Engineer: The target is a DUF6848 domain-containing protein from Desulfovibrionaceae: MPEETMNRTDSRKFVKFSHTFADPWAGESADDAKDVTLTYRFAKPTKTQIQRLQDKAGKNPGQASRNLVLDVVHPEDKQALLDAMEEYPGLSTTFATAIIKGVGISADLGN

The starting minibinder is: SEAIIKIIFLLKEIKAAYKDGLPMSPQLIRDTLEFIRNWLKKNGTPEQLKEFEELMKEGGADGADKMIELFKRMQ

A model of the two together, with the target as the first chain:
């Protein structure tokens, strides 16, 4: 498998987005949840990318959010994001919403 | 405009969360609706803002549908 499927010539500007949440399975007991912080780099979505996904959001909204975040995630972060979305199913919607709003103010966008 | 396209996307995600139980927290829904309301305060008419605020009180998937139609009329 090629190590550099997304080569170093990608010139899109990427911005870090972070999300912190409590994971009860990360603690020592069910009552002792531990915070998990996930950080990925995302490019700004184009108007065309958002328009294409707008109709899909009405039909299959989970897939629309997933498609958006995967379209704009930094290539080096893509596999980690894929793995995280499998473990935390709401994650794609959380990051898609933050990216669309373009807000860096609220660190707790997922609650 | 690009802003209206973004808002319709967000409203479709909210509608789906109400209808299909997608993992979107009530707080994320409220914060997103507040973001849209603030956009309307700045960029919409008083009548559009009033309509949106009444739809926020209605809530649910039907309320979200009516919000989507409001923004489609603005395109």
């Amino acid at each position: 498998m090629p190590e550099e499927t997304m080569n170093r010539t990608d010139s899109r500007k990427f911005v870090k987005f972070s999300h912190t949440f409590a994971d009860p399975w990360a603690g020592e007991s069910a009552d002792d949840a531990k915070d998990v912080t996930l950080t990925y780099r995302f490019a700004k979505p184009t108007k065309t990318q958002i328009q294409r996904l707008q109709d899909k959001a009405g039909k299959n909204p989970g897939q629309a959010s997933r498609n958006l975040v995967l379209d704009v995630v930094h290539p080096e972060d893509k596999q980690a994001l894929l793995d995280a979305m499998e473990e935390y199913p709401g994650l794609s919607t959380t990051f898609a919403t933050a990216i669309i709003k373009g807000v860096g103010i609220s660190a707790d966008l997922g609650n | 405009s690009e802003a209206i396209i973004k808002i319709i996307f967000l409203l479709k995600e909210i509608k789906a969360a109400y209808k299909d139980g997608l993992p979107m927290s009530p707080q994320l829904i409220r914060d997103t609706l507040e973001f849209i309301r603030n956009w309307l305060k700045k960029n919409g008419t008083p009548e559009q803002l009033k309509e949106f605020e009444e739809l926020m009180k209605e809530g649910g998937a039907d309320g979200a549908d009516k919000m989507i139609e409001l923004f489609k009329r603005m395109q």

Analyst: Every structure and outcome here comes from prediction, not from measurement.

Engineer: Binder K6, in helix 1, lies against target I50 and I100. Is the predicted effect of K6A on affinity positive, negative, or null?

Analyst: Positive, so K6A enters the baseline. Alanine only grazes target I100, and the binder shifts: its E13 gains a hydrogen bond to target T97, while its I5 and F9 lose some contacts. A charged lysine probably suits those two nonpolar isoleucines poorly.

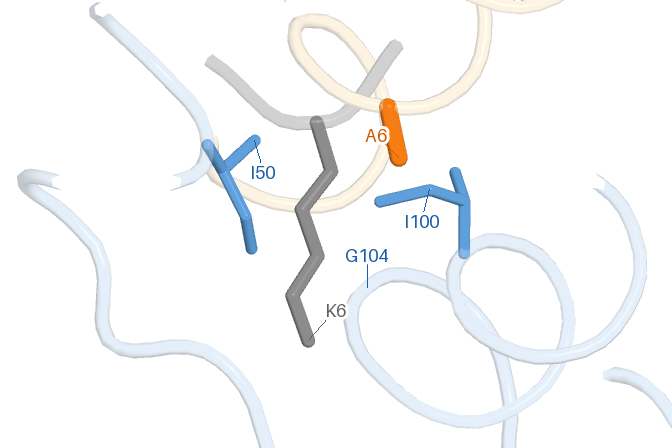
K6A is shown with the old side chain in gray, the new one in orange, and target I50, I100 and G104 in blue. Throughout, dashed lines are the polar contacts of just the one model drawn; only those that persist from model to model count as bonds in the text.

Engineer: Binder E2, in helix 1, touches target K47. Does the E2R variant lose predicted affinity?

Analyst: Yes, it does. Arginine reaches target I50 and V103, but brings its positive charge close to target K44. Repulsion may outweigh the new packing.

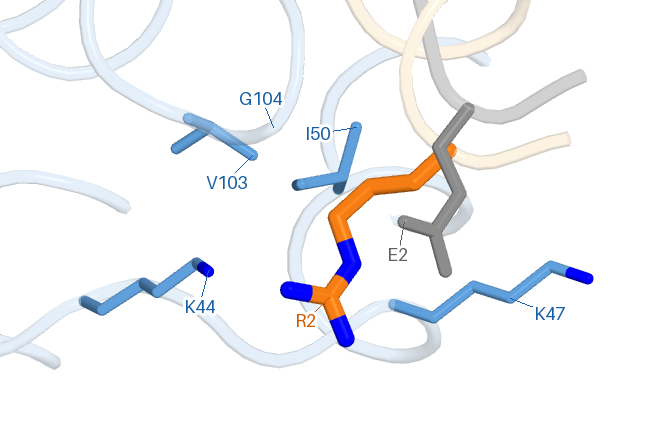
E2R is shown with target K44, K47, I50 and V103.

Engineer: Binder L28, in helix 2, lightly brushes target T94, T97 and K101. What would you anticipate for binding with L28Q?

Analyst: A predicted decline. Glutamine hydrogen-bonds to target T94 and some packing appears elsewhere, but binder E13 loses its bond to target T97. The new bond may not repay the cost of drawing an amide out of water.

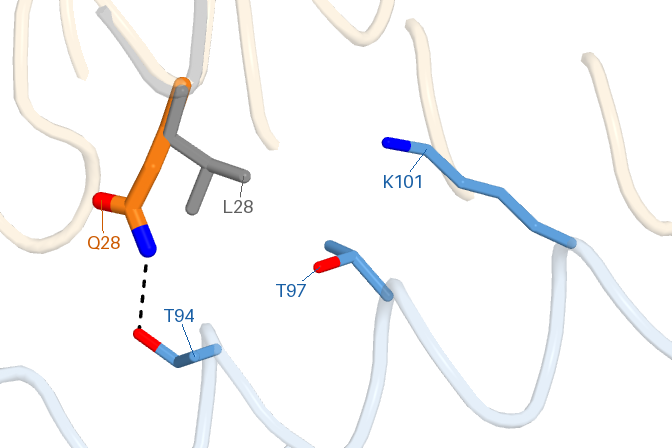
L28Q appears beside target T94, T97 and K101.

Engineer: Binder L10, in helix 1, rests on target T97 and I100. Is L10F a gain or a loss for binding, in your view?

Analyst: A large predicted loss. This candidate cannot be placed reliably on the target, so its contacts are unknown. Possibly the rigid ring is too bulky for a space that fits leucine.

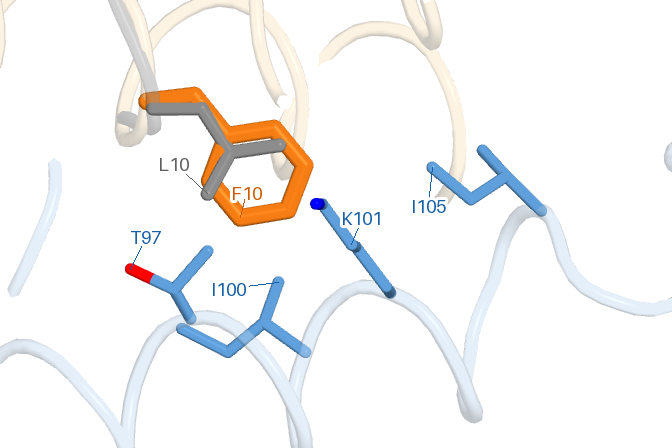
L10F is drawn with target T97, I100, K101 and I105.

Engineer: In binder helix 1, E2 touches target K47, while K15 has no lasting contact. How would binding shift with E2L and K15R together?

Analyst: It is predicted to strengthen, and both join the baseline. Leucine keeps target K47 and adds I50, while binder R15 still has no steady partner. Nonpolar packing at position 2 is a plausible reason, though this candidate doesn't separate the substitutions.

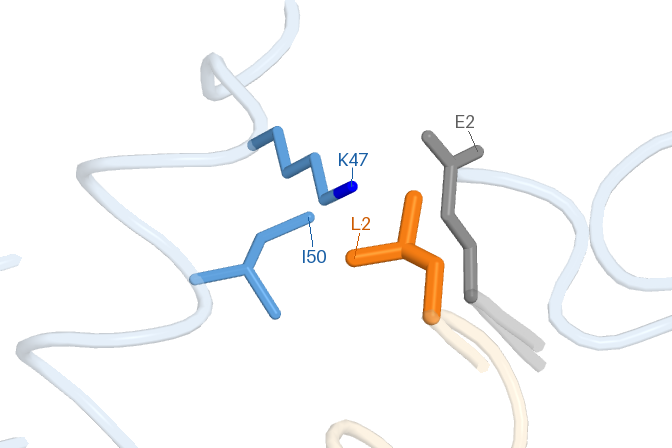
E2L is shown with target K47 and I50.

Engineer: Binder A3, in helix 1, meets target I105, and binder L22, in a loop, meets target P61. Would A3I with L22Y strengthen the grip?

Analyst: No, the predicted grip is far weaker. Isoleucine touches target G104. Tyrosine lies against target P61, G62 and T93, hydrogen-bonding to S65, T93 and the P61 backbone. However, binder K12, P23 and F35 lose contacts. Added bulk may unseat the binder despite those bonds, and either substitution could be responsible.

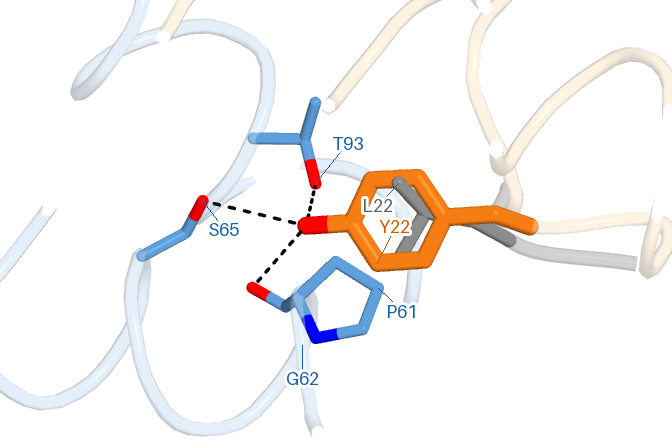
L22Y appears with target P61, G62, S65 and T93.

Engineer: The binder's terminal S1 has no stable contact, and its I8, in helix 1, touches target Q54. Is the effect of S1A plus I8V positive, negative, or null?

Analyst: Negative for predicted affinity. Alanine finds no partner and valine still touches Q54, but binder E13 trades its hydrogen bond to target T97 for packing against P61. That may leave its charge less well accommodated, though neither substitution can be singled out.

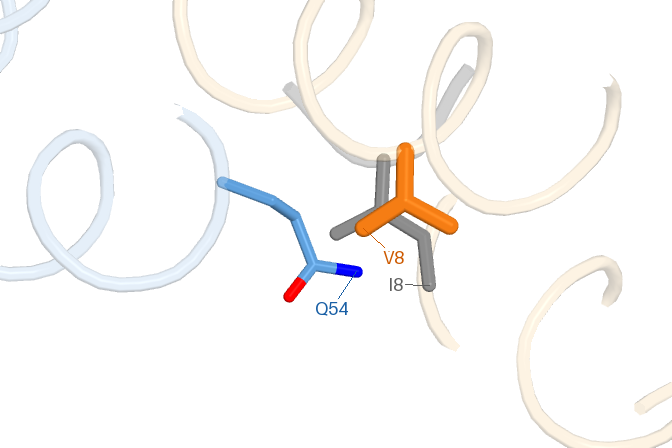
I8V is drawn beside target Q54.

Engineer: Binder loop residue L22 rests against target P61. Does the L22M variant lose affinity?

Analyst: No, predicted affinity is preserved, and the baseline keeps leucine. Methionine touches target P61 and G62, so a flexible nonpolar chain seems to do much the same job.

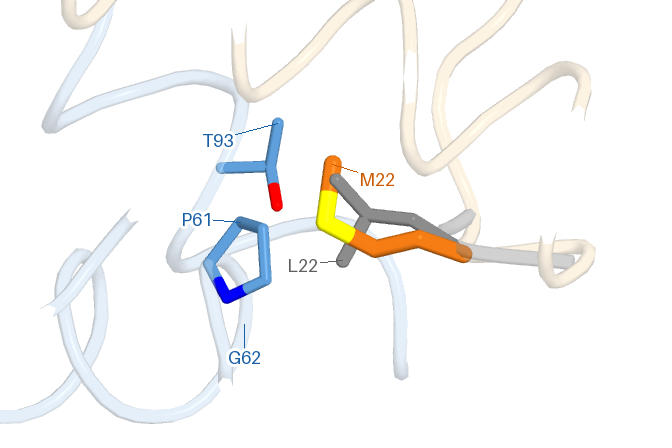
L22M is shown with target P61, G62 and T93.

Engineer: Binder E13, in helix 1, hydrogen-bonds to target S65 and T97. What outcome would you anticipate from E13L?

Analyst: A large improvement in predicted binding, so it joins the baseline. Leucine settles against target P61 and T93, and binder F9 gains contact with target S65. Binder I5 loses target Q51, and binder I8 and K12 lose interactions with target Q54. This patch probably prefers a nonpolar group: burying a carboxylate can cost more than its hydrogen bonds return.

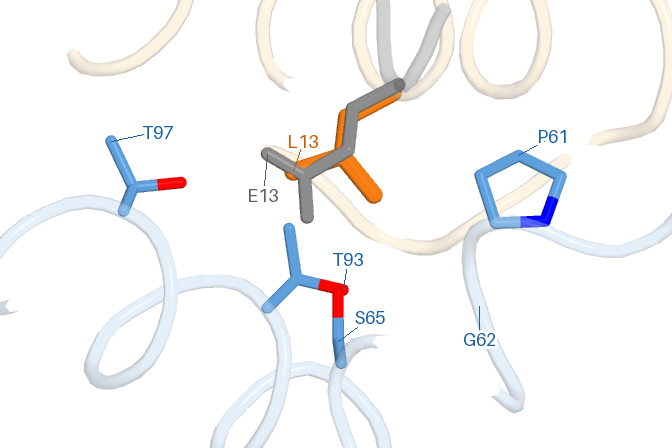
E13L appears with target P61, S65, T93 and T97.

Engineer: Binder I7, in helix 1, leans on target I105. Do you see I7V as a gain or a loss?

Analyst: Seemingly a wash in the predictions, so isoleucine stays. Valine still reaches I105, which suggests the extra carbon contributes little.

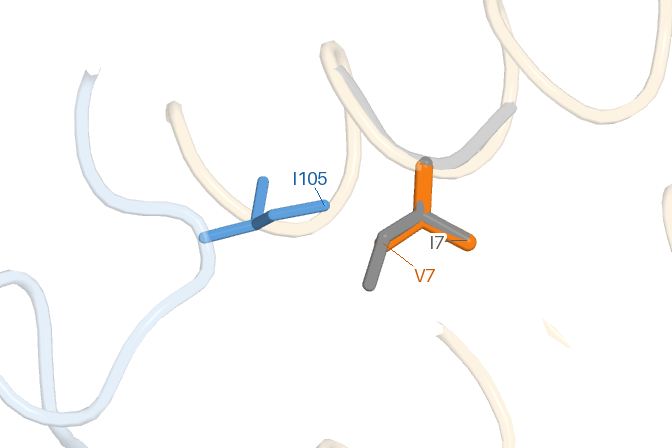
I7V is drawn with target I105.

Engineer: Binder L2, early in helix 1, now contacts target K47, I50, Q51 and L109. How would binding shift with L2S?

Analyst: It is expected to weaken. Serine only skims target K47, I50 and N111. It is probably too short and polar to cover the surface that leucine does.

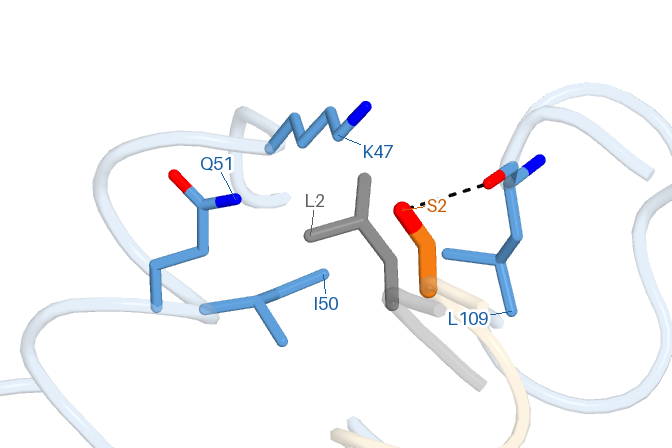
L2S is shown with target K47, I50, Q51 and L109.

Engineer: Would L2M, replacing that same leucine against target K47, I50, Q51 and L109, strengthen the grip?

Analyst: No, it weakens the modelled grip. Methionine keeps target K47, I50 and Q51 but loses L109, although binder N43 gains a hydrogen bond to target D108. Leucine's branched shape may matter as well as its nonpolar character.

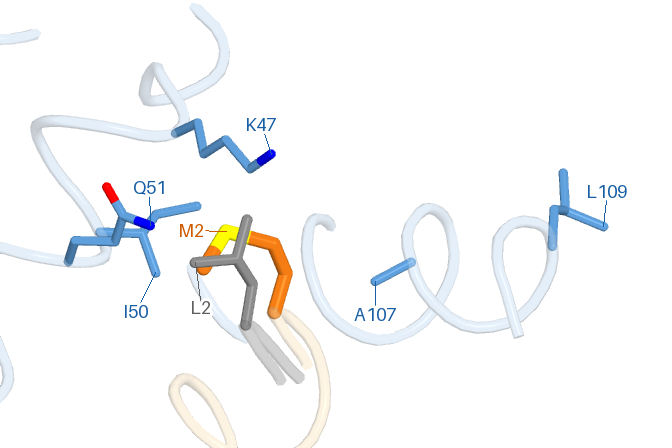
L2M appears with target K47, I50, Q51 and L109.

Engineer: Binder P23, in the loop, sits against target P89 and G90. Is the effect of P23V on affinity positive, negative, or null?

Analyst: Null, as computed, and proline stays. Valine meets the same residues, so a compact nonpolar side chain appears sufficient without proline's ring.

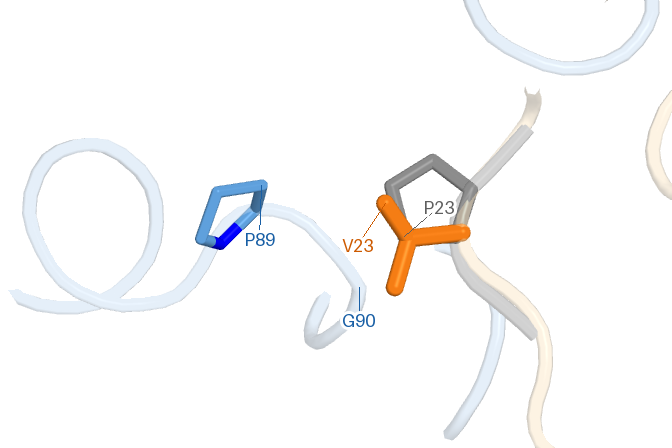
P23V is drawn beside target P89 and G90.

Engineer: Binder F35, in helix 2, lies on target K101 and I105. Does the F35Y variant lose affinity?

Analyst: No, computed affinity holds, and the baseline is unchanged. Tyrosine keeps that packing and hydrogen-bonds to the K101 backbone. The bond may merely replace one with water.

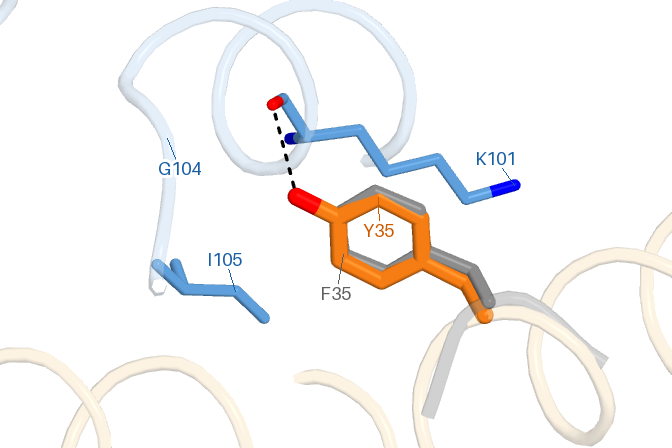
F35Y is shown with target K101, G104 and I105.

Engineer: Binder K12, in helix 1, touches target G58. What would you anticipate from K12G?

Analyst: Essentially no change in predicted binding, so lysine stays. Glycine just brushes target P61. Binder A6 and F9 pick up target I105 and A64 respectively, while binder L28 loses target T94. Either the lysine adds little or these changes offset its removal.

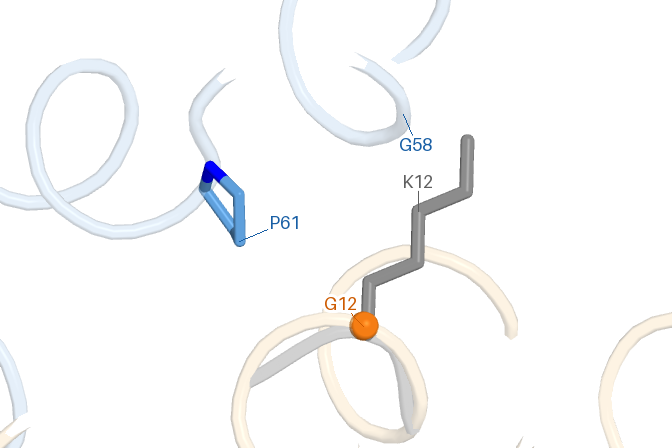
K12G appears with target G58 and P61.

Engineer: Back at binder F35, against target K101 and I105, would you call F35R a gain or a loss?

Analyst: Seemingly neither for predicted binding, and phenylalanine remains. Arginine retains both partners and hydrogen-bonds to the K101 backbone. Binder I5 gains target Q51, while binder L28 loses target T94. Reach may matter more here than an aromatic ring.

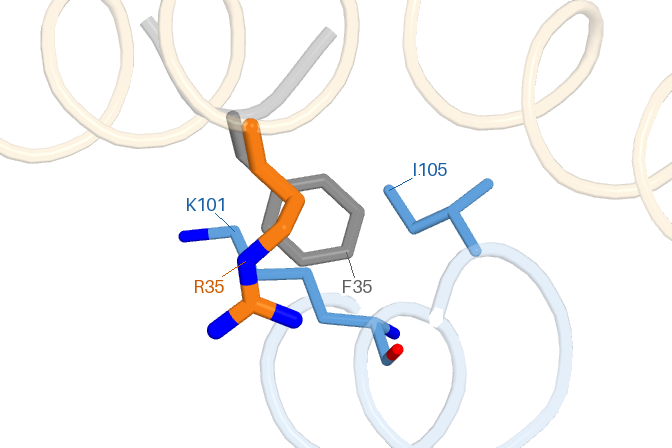
F35R is drawn with target K101 and I105.

Engineer: Binder A3, in helix 1, now makes only faint contact with target G104 and L109. How would binding shift with A3T?

Analyst: It is not expected to shift, so alanine stays. Threonine meets target I105 and D108, hydrogen-bonding to the latter's side chain and backbone. The added contacts don't explain the flat result.

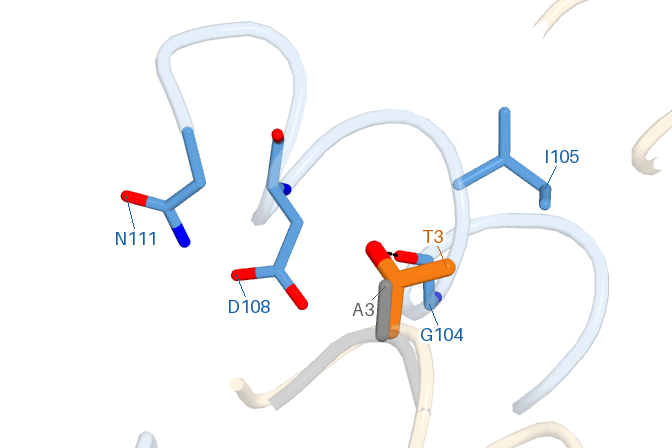
A3T is shown with target G104, I105, D108 and N111.

Engineer: Binder L2 sits among target K47, I50, Q51 and L109. Would L2W tighten the hold?

Analyst: No, the predicted hold weakens. Tryptophan keeps target K47 and I50 but loses Q51 and L109. As with serine and methionine, the likely problem is fit: the broad ring seems to match this surface less well than leucine.

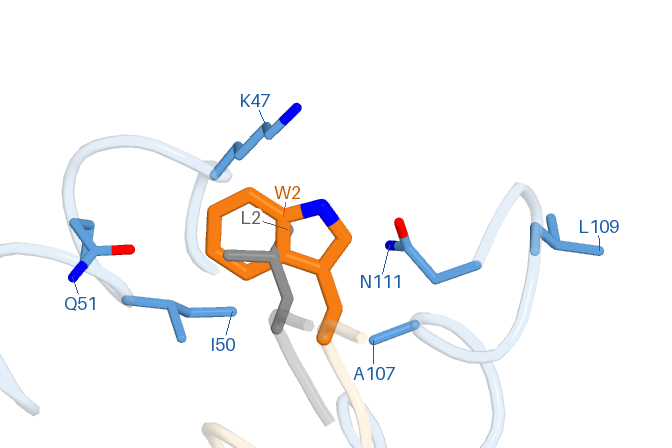
L2W appears with target K47, I50, Q51 and L109.

Engineer: Binder A6, in helix 1, grazes target I100 and G104, and the binder's terminal Q75 grazes target Q54. Is the effect of A6L with Q75Y positive, negative, or null?

Analyst: Null for predicted affinity, and neither is kept. Leucine meets target I100 and V103, while tyrosine has no stable contact. Binder F9 and L28 gain packing as its L2 and I5 lose some. This hints that lysine's drawback at position 6 is charge more than size, though the paired substitutions could mask each other.

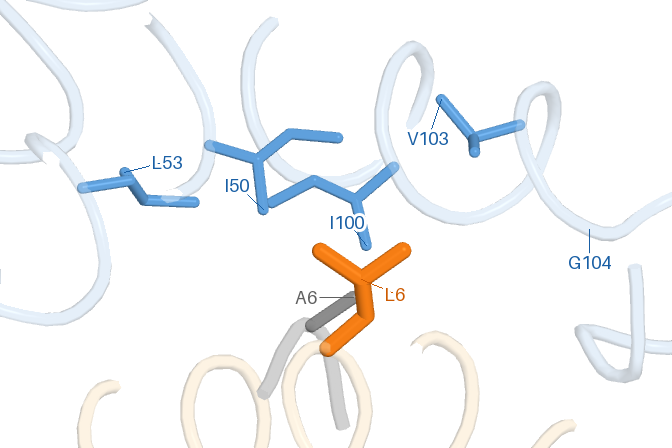
A6L is drawn with target I50, I100, V103 and G104.

Engineer: Which candidate is best overall?

Analyst: The one carrying E2L, K6A, E13L and K15R. It is predicted to bind far better than the start, with a confidently modelled interface.

Its sequence is: SLAIIAIIFLLKLIRAAYKDGLPMSPQLIRDTLEFIRNWLKKNGTPEQLKEFEELMKEGGADGADKMIELFKRMQ

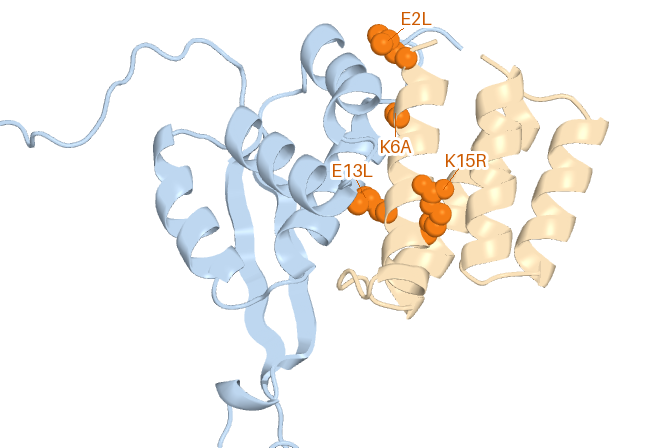
The final complex shows the target in pale blue and the binder in pale orange, with side chains that differ from the start as orange spheres.

Engineer: What does this target want from a binder?

Analyst: The predictions favor a well-fitted nonpolar face on helix 1. Leucine has the clearest support at binder position 13, against target P61 and T93, and at position 2, against target K47, I50, Q51 and L109. Binder L10 covers target T97 and I100. Binder I5, against target I50 and Q54, and binder F9, against target L53, S65, A96 and I100, fill out that face, though no candidate varies them.

The binder's loop adds nonpolar contacts from L22, P23 and M24 to target G62, P89, G90 and T93, with methionine tolerated at 22 and valine at 23. In helix 2, leucine is favored over glutamine at 28, beside target T94 and T97. Binder T32 hydrogen-bonds to target K101, and binder I7, F35 and W39 gather around target I105. Position 35 also accepts tyrosine or arginine, and position 7 accepts valine.

The predictions argue against lysine at binder position 6, glutamate at 13, phenylalanine at 10, and arginine, serine, methionine or tryptophan at 2. They also disfavor the pairs A3I with L22Y and S1A with I8V. Extra hydrogen bonds alone bring no dependable gain in predicted binding, so nonpolar side chains of matching shape come first.